The target is an SHS2 domain-containing protein from Anaerolineae.

Target sequence: MDAERPFSGFKEVPHKADIALDVFAPNLPEMFINAAMGLYHILGIRKGTTDLEEIHITLDDIDREGLLVVFLTELLYRVEEGRVVNQFSLTIHENHLEADLKVVPVLSRQREVKAVTYHELKINKENGSYHTRLVFDL

Starting binder sequence: MKEVKSAALIELSSGEHRLDAKEYDDGTFMAIDYENEDSIVAYPFNKDGEPFTSLDELKAFVESL

Structure prediction before any mutation:
Amino acid sequence: MDAERPFSGFKEVPHKADIALDVFAPNLPEMFINAAMGLYHILGIRKGTTDLEEIHITLDDIDREGLLVVFLTELLYRVEEGRVVNQFSLTIHENHLEADLKVVPVLSRQREVKAVTYHELKINKENGSYHTRLVFDL
Amino acid sequence: MKEVKSAALIELSSGEHRLDAKEYDDGTFMAIDYENEDSIVAYPFNKDGEPFTSLDELKAFVESL
């Protein structure tokens, strides 16, 4: 395995009064998952272990940047209702996303996020690796 | 500050179904099942809702599914 490329994951980036994440992945479904995990990290989610619930979501947008924002916004909304994803099943094809999400209760969170923003959002692919910078309104 | 530092293929004993175990720089793991080029299943957490802390733990979890 070429452990030095592809690059995958997320990292928090200082951004004035907001917070940003750099997200990396070798493919779009993994990028969406890494972005979701990054969002949960920002929120400081502590999860319950109560029986898994499954939620089915279908999303569409005009481009992949929009799709990513809508996906994360949906997850943020679910956190506001006390649900956090414990297992992801994602299909992304032509700006269409289908997800089966196994959720568990949110026991606590350390930070609030008001919105996932479109601020200068662009998903770039270079040398087989996707990258984007997400900005969250706190 | 969660970047993948390595990846390993895990073959399940039940067949040709294969998963990637992504190791992060903090020593935790996530399992990703690439069903096809557009579809994945991701297992970021063990049965207790915590990240996996070893490949053996991760493999045992996935084998139990």

Every structure and outcome here is predicted from a computer model of the interface, and none is measured.

What happens when the starting binder takes K22H/S39T, in its third and fifth strands?

The design ranks about the same, so the start remains the running best. Binder Lys22 forms a salt bridge with target Glu30, which His22 replaces with a hydrogen bond. Binder Thr39 keeps the serine's hydrogen bond to target Thr91 but loses the packing against it. Elsewhere, binder Val4 gains contact with target Phe7, and binder Ile32 loses contact with Glu30. These exchanges may each be minor, or they may cancel.

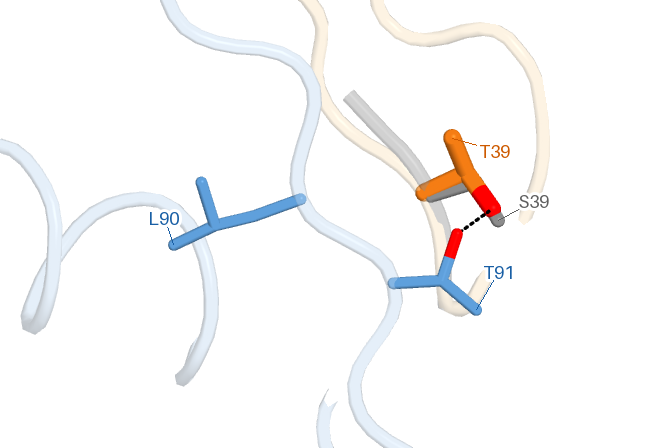
S39T is shown with the old side chain in gray, the new one in orange, and target Leu90 and Thr91 in blue. The close-ups each come from a single predicted structure, whose polar contacts are dashed; the text counts only contacts that most of the models share.

How does the binder fare with I40T, in its fifth strand?

Predicted affinity falls. Binder Ile40 rests against target Pro29, Glu30 and Ile33, and its backbone pairs with that of target Leu90. Thr40 loses the Glu30 contact, keeps the others and adds a hydrogen bond to target Asn27. Binder Asp20 also gains a salt bridge to target Arg5, and binder Tyr34 packs against Glu30. These gains apparently cannot make up for a smaller, more polar side chain at position 40.

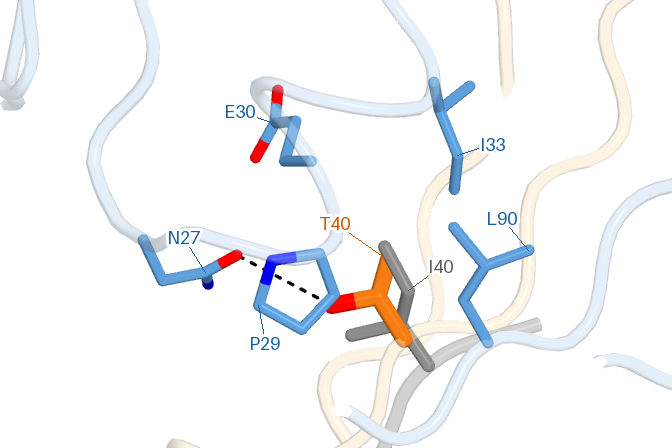
I40T is shown among target Asn27, Pro29, Glu30, Ile33 and Leu90.

What does D38E do in the loop before the binder's fifth strand?

The ranking holds steady, and Asp38 stays. Both acidic residues make a backbone hydrogen bond with target Ile92 and a hydrogen bond to target His93. The longer glutamate also lies against His93, with no evident benefit.

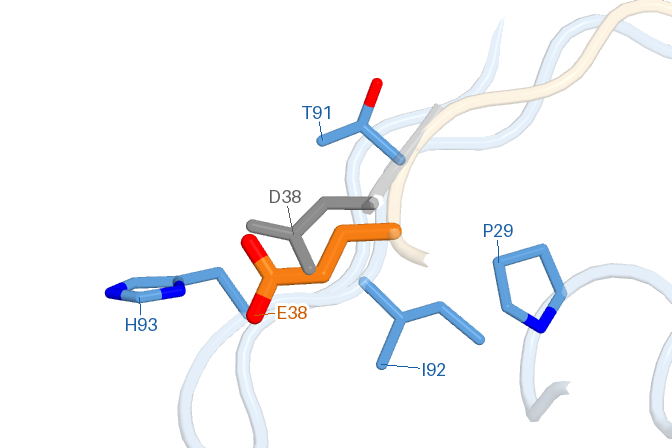
D38E appears beside target Pro29, Thr91, Ile92 and His93.

What follows from I40D, which puts an acid in the binder's fifth strand?

The design ranks far lower. It cannot be placed on the target with confidence, so there are no new contacts to interpret. The original isoleucine suggests a reason: it meets nonpolar target Pro29 and Ile33 as well as acidic Glu30. Aspartate would probably cover the nonpolar surface poorly and be repelled by the glutamate.

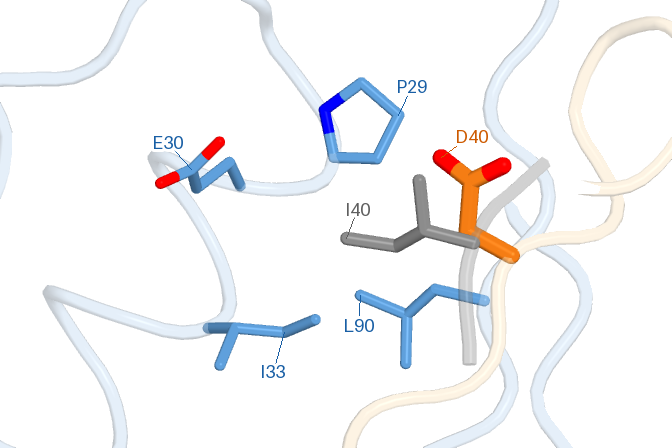
The I40D variant is laid onto the earlier design's pose, near target Pro29, Glu30, Ile33 and Leu90.

Where does E3N, in the binder's first strand, leave the design?

Predicted affinity is essentially unchanged, and the substitution is not kept. Binder Glu3 touches target Phe7 and forms a salt bridge with target Lys11, whereas Asn3 has no lasting contact with the target. The glutamate's interactions therefore seem to be worth little, as is often true of salt bridges that compete with water.

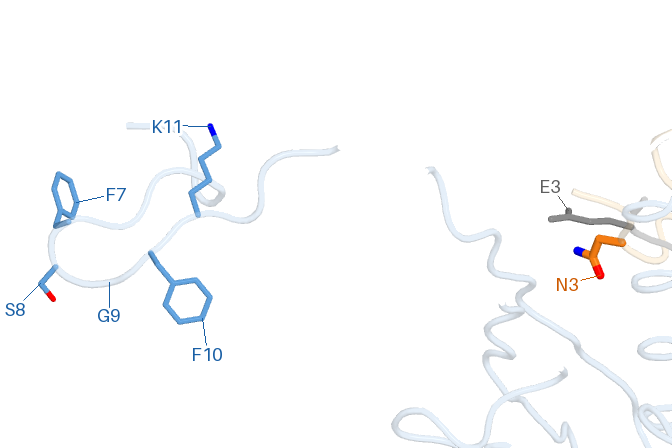
E3N is shown alongside the target stretch from Phe7 to Lys11.

What is the effect of F45H, in the loop after the binder's fifth strand?

Predicted affinity falls sharply. Binder Phe45 sits against target Met37, Lys47 and Asn86, while the histidine variant has no reliable bound arrangement. Histidine is also aromatic, but it is smaller and more polar. The likely lesson is that this patch needs a hydrophobic surface, and a ring alone is not enough.

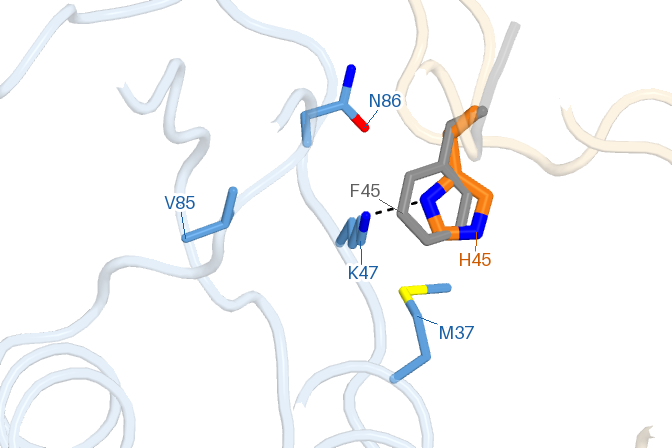
F45H appears with target Met37, Lys47, Val85 and Asn86.

How does K5L, in the binder's second strand, compare with the running best?

The two rank about level, so Lys5 stays. Neither lysine nor leucine makes a stable contact with the target from this position, so the added hydrophobic surface presumably has no partner.

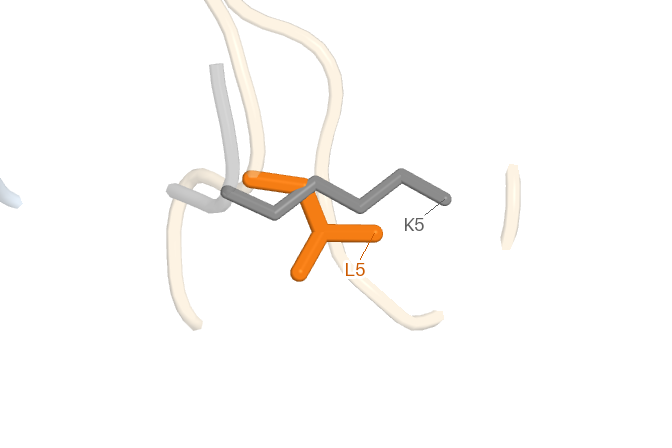
K5L is shown with no target residue close enough to be drawn.

What comes of E3I, in the binder's first strand?

Predicted affinity rises, and this design becomes the running best. Binder Ile3 gives up the glutamate's contacts with target Phe7 and Lys11 and settles against target Pro6, Gly9 and Phe10. Since E3N also removes the charge and changes little, the gain probably comes from the new nonpolar packing. Isoleucine's preference for strands may help as well.

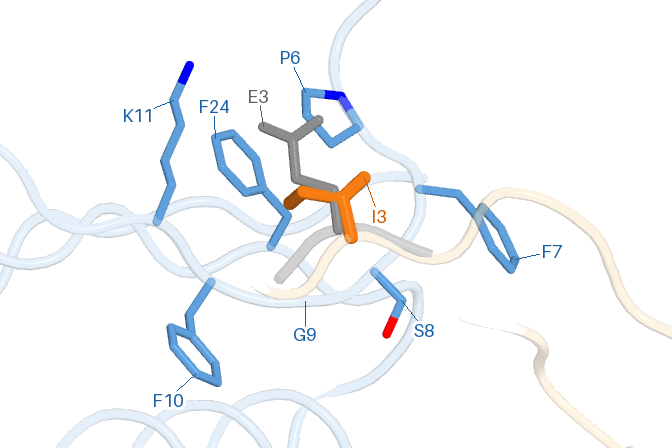
E3I is shown with target Pro6 through Lys11 and Phe24.

With Ile3 in place, what does S39E/P44K do in the binder's fifth strand and the loop after it?

This step ranks far lower, and no trustworthy complex emerges. In the running best, binder Ser39 touches and hydrogen-bonds to target Thr91, while binder Pro44 nestles against target Met37 and Phe88. Lysine would bring a charge to that nonpolar patch and remove the proline's rigidity. That is a plausible cause, but neither substitution is tested alone, so the loss cannot be assigned to one of them.

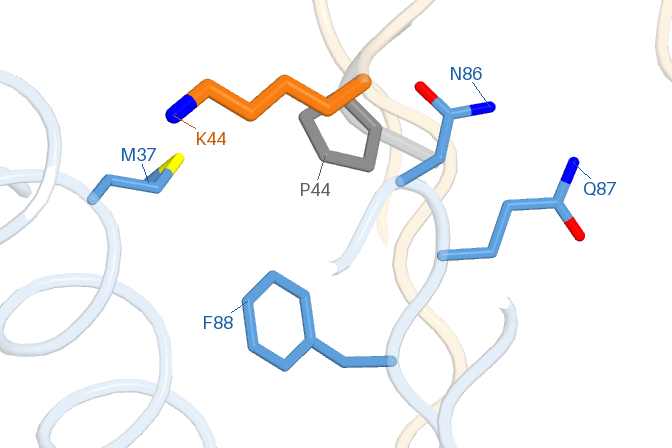
P44K appears beside target Met37, Asn86, Gln87 and Phe88.

How does I40T behave in the binder that carries Ile3?

It ranks lower than the running best. Binder Thr40 keeps the backbone pairing with target Leu90 and the contact with target Ile33, but no longer packs against target Pro29 or Glu30. Binder Tyr34 picks up packing against Glu30, while binder Ser39 loses its packing against target Thr91. A loss in both backgrounds supports the idea that this site needs isoleucine's nonpolar bulk.

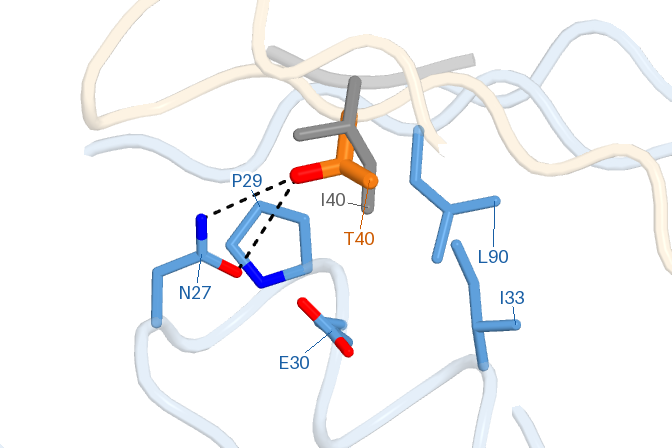
I40T is drawn with target Asn27, Pro29, Glu30, Ile33 and Leu90.

And how does D38E behave in the binder that carries Ile3?

Predicted affinity hardly moves, and Asp38 is retained. As before, binder Glu38 preserves the hydrogen bonds to target Ile92 and His93 and adds packing against the histidine. Either length of acidic side chain seems to serve.

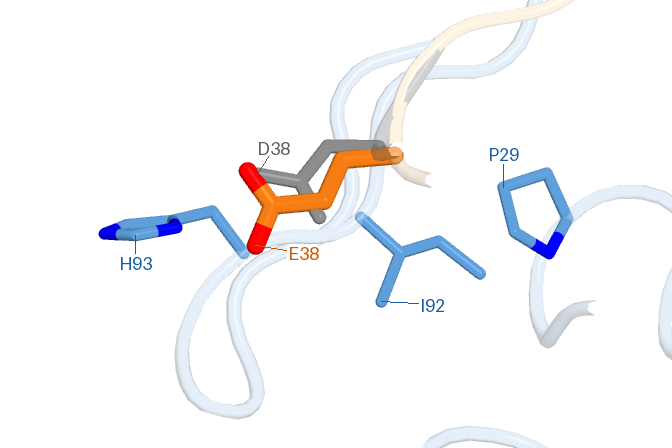
D38E is shown near target Pro29, Ile92 and His93.

What happens with E37A, one position earlier in the same binder loop?

The design ranks much as before, and the running best stands. Binder Glu37 only grazes target Pro29, and Ala37 makes no persistent contact. Trimming a side chain this peripheral appears to cost little.

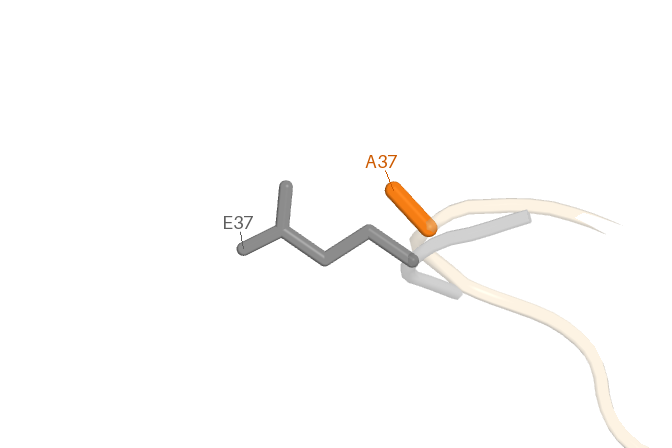
E37A is shown without target residues, as none lies near enough.

What results from I3R/I40S, in the binder's first and fifth strands?

Predicted affinity falls steeply, and the binder's position on the target becomes uncertain. The step replaces binder Ile3, which covers target Pro6, Gly9 and Phe10, and binder Ile40, which covers target Pro29, Glu30 and Ile33. A penalty from serine would fit the other polar substitutions at position 40, but the arginine's share is unknown.

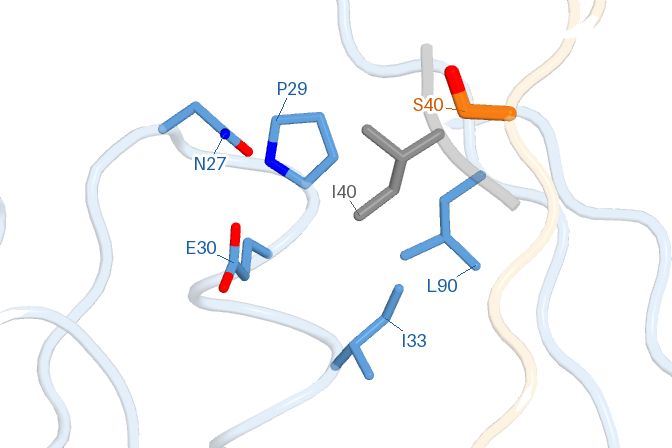
I40S is shown with the variant laid onto the earlier design's pose, among target Asn27, Pro29, Glu30, Ile33 and Leu90.

Where does K2H, in the binder's first strand, place the design?

It ranks higher, so His2 joins Ile3 in the running best. Like the lysine before it, binder His2 pairs its backbone with target Phe10 and leans against that residue. A ring may suit the phenylalanine better than a flexible charged chain does, but the contacts are the same and do not explain the gain.

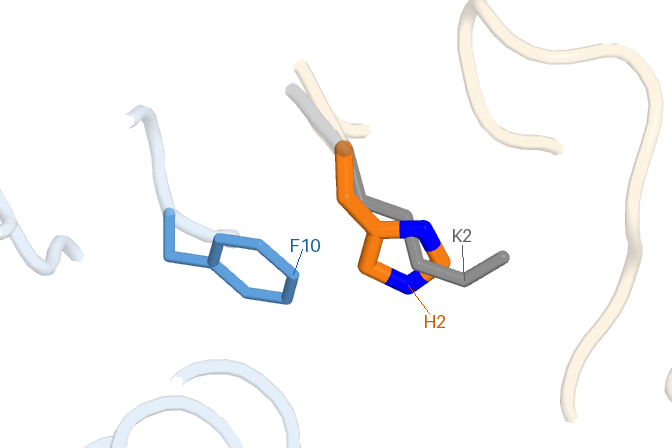
K2H appears next to target Phe10.

What does F45H/D48E do in the loop after the binder's fifth strand?

The design ranks far lower. Binder His45 touches and hydrogen-bonds to target Lys47 but loses the phenylalanine's packing against target Met37 and Asn86. Binder Asp48 only brushes target Gly48, and Glu48 is similarly loose against target Gly48 and Thr49. A new backbone hydrogen bond from binder Asn46 to Asn86 does not rescue the design. Because F45H alone causes a large drop in the starting binder, it is the likelier cause here.

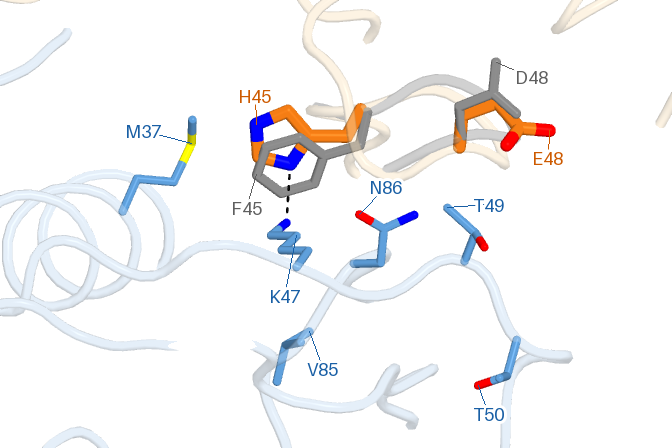
F45H/D48E is shown with target Met37, Lys47, Thr49, Thr50, Val85 and Asn86.

How does the binder fare with K22Y/Y34K, in its third and fourth strands?

Predicted affinity rises, and both substitutions enter the running best. Binder Tyr22 trades the lysine's salt bridge with target Glu30 for a hydrogen bond, and packs against both Glu30 and target Phe7. Binder Lys34 loses the hydrogen bond that Tyr34 makes to Glu30 and only skims target Asn27. Binder Ile40 gains contact with Asn27, while binder Ile32 loses contact with Glu30. The aromatic packing at position 22 is an appealing explanation, but no variant separates the two substitutions.

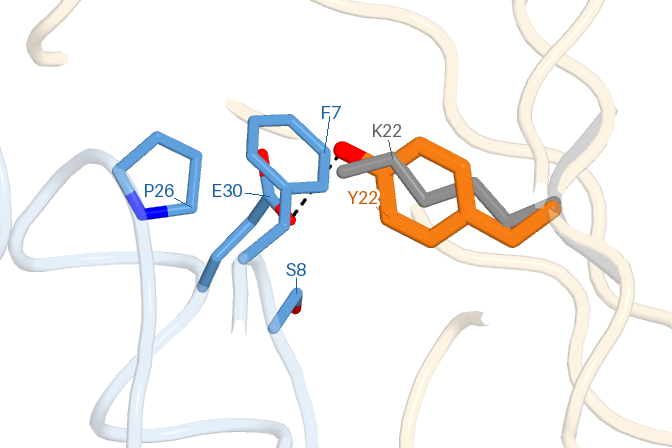
K22Y appears among target Phe7, Ser8, Pro26 and Glu30.

The best design overall carries K2H/E3I/K22Y/Y34K. It ranks far higher than the start, and its interface is predicted with confidence.

Final binder sequence: MHIVKSAALIELSSGEHRLDAYEYDDGTFMAIDKENEDSIVAYPFNKDGEPFTSLDELKAFVESL

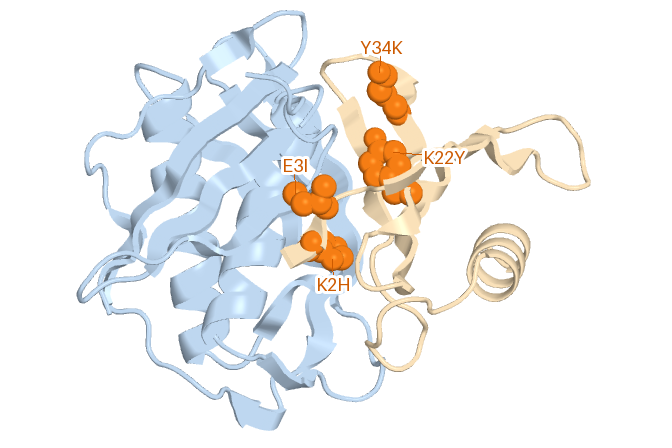
The whole final complex is shown with the target in pale blue, the binder in pale orange, and the side chains that differ from the start as orange spheres.

The predictions favor a binder that pairs its backbone with the target in two regions. Binder His2 and Val4 pair with target Phe10 and Ser8, while binder Asp38, Ile40 and Ala42 pair with target Ile92, Leu90 and Phe88. Around the second region, nonpolar side chains appear to carry the interface. The evidence is strongest for binder Ile40, against target Pro29 and Ile33, and binder Phe45, against target Met37. Binder Pro44 also meets Met37, along with target Phe88, although it is never changed alone.

Near the first region, the predictions favor a hydrophobic residue such as isoleucine at binder position 3 and histidine over lysine at position 2. They also favor tyrosine at 22, reaching target Phe7 and Glu30, when it comes with lysine at 34. Binder positions 5, 37 and 38 are indifferent to the substitutions tried. The changes to avoid are small polar or acidic residues at 40, histidine at 45, and the combination S39E/P44K. At positions 40 and 45, a new hydrogen bond does not restore the predicted affinity that is lost with a nonpolar side chain.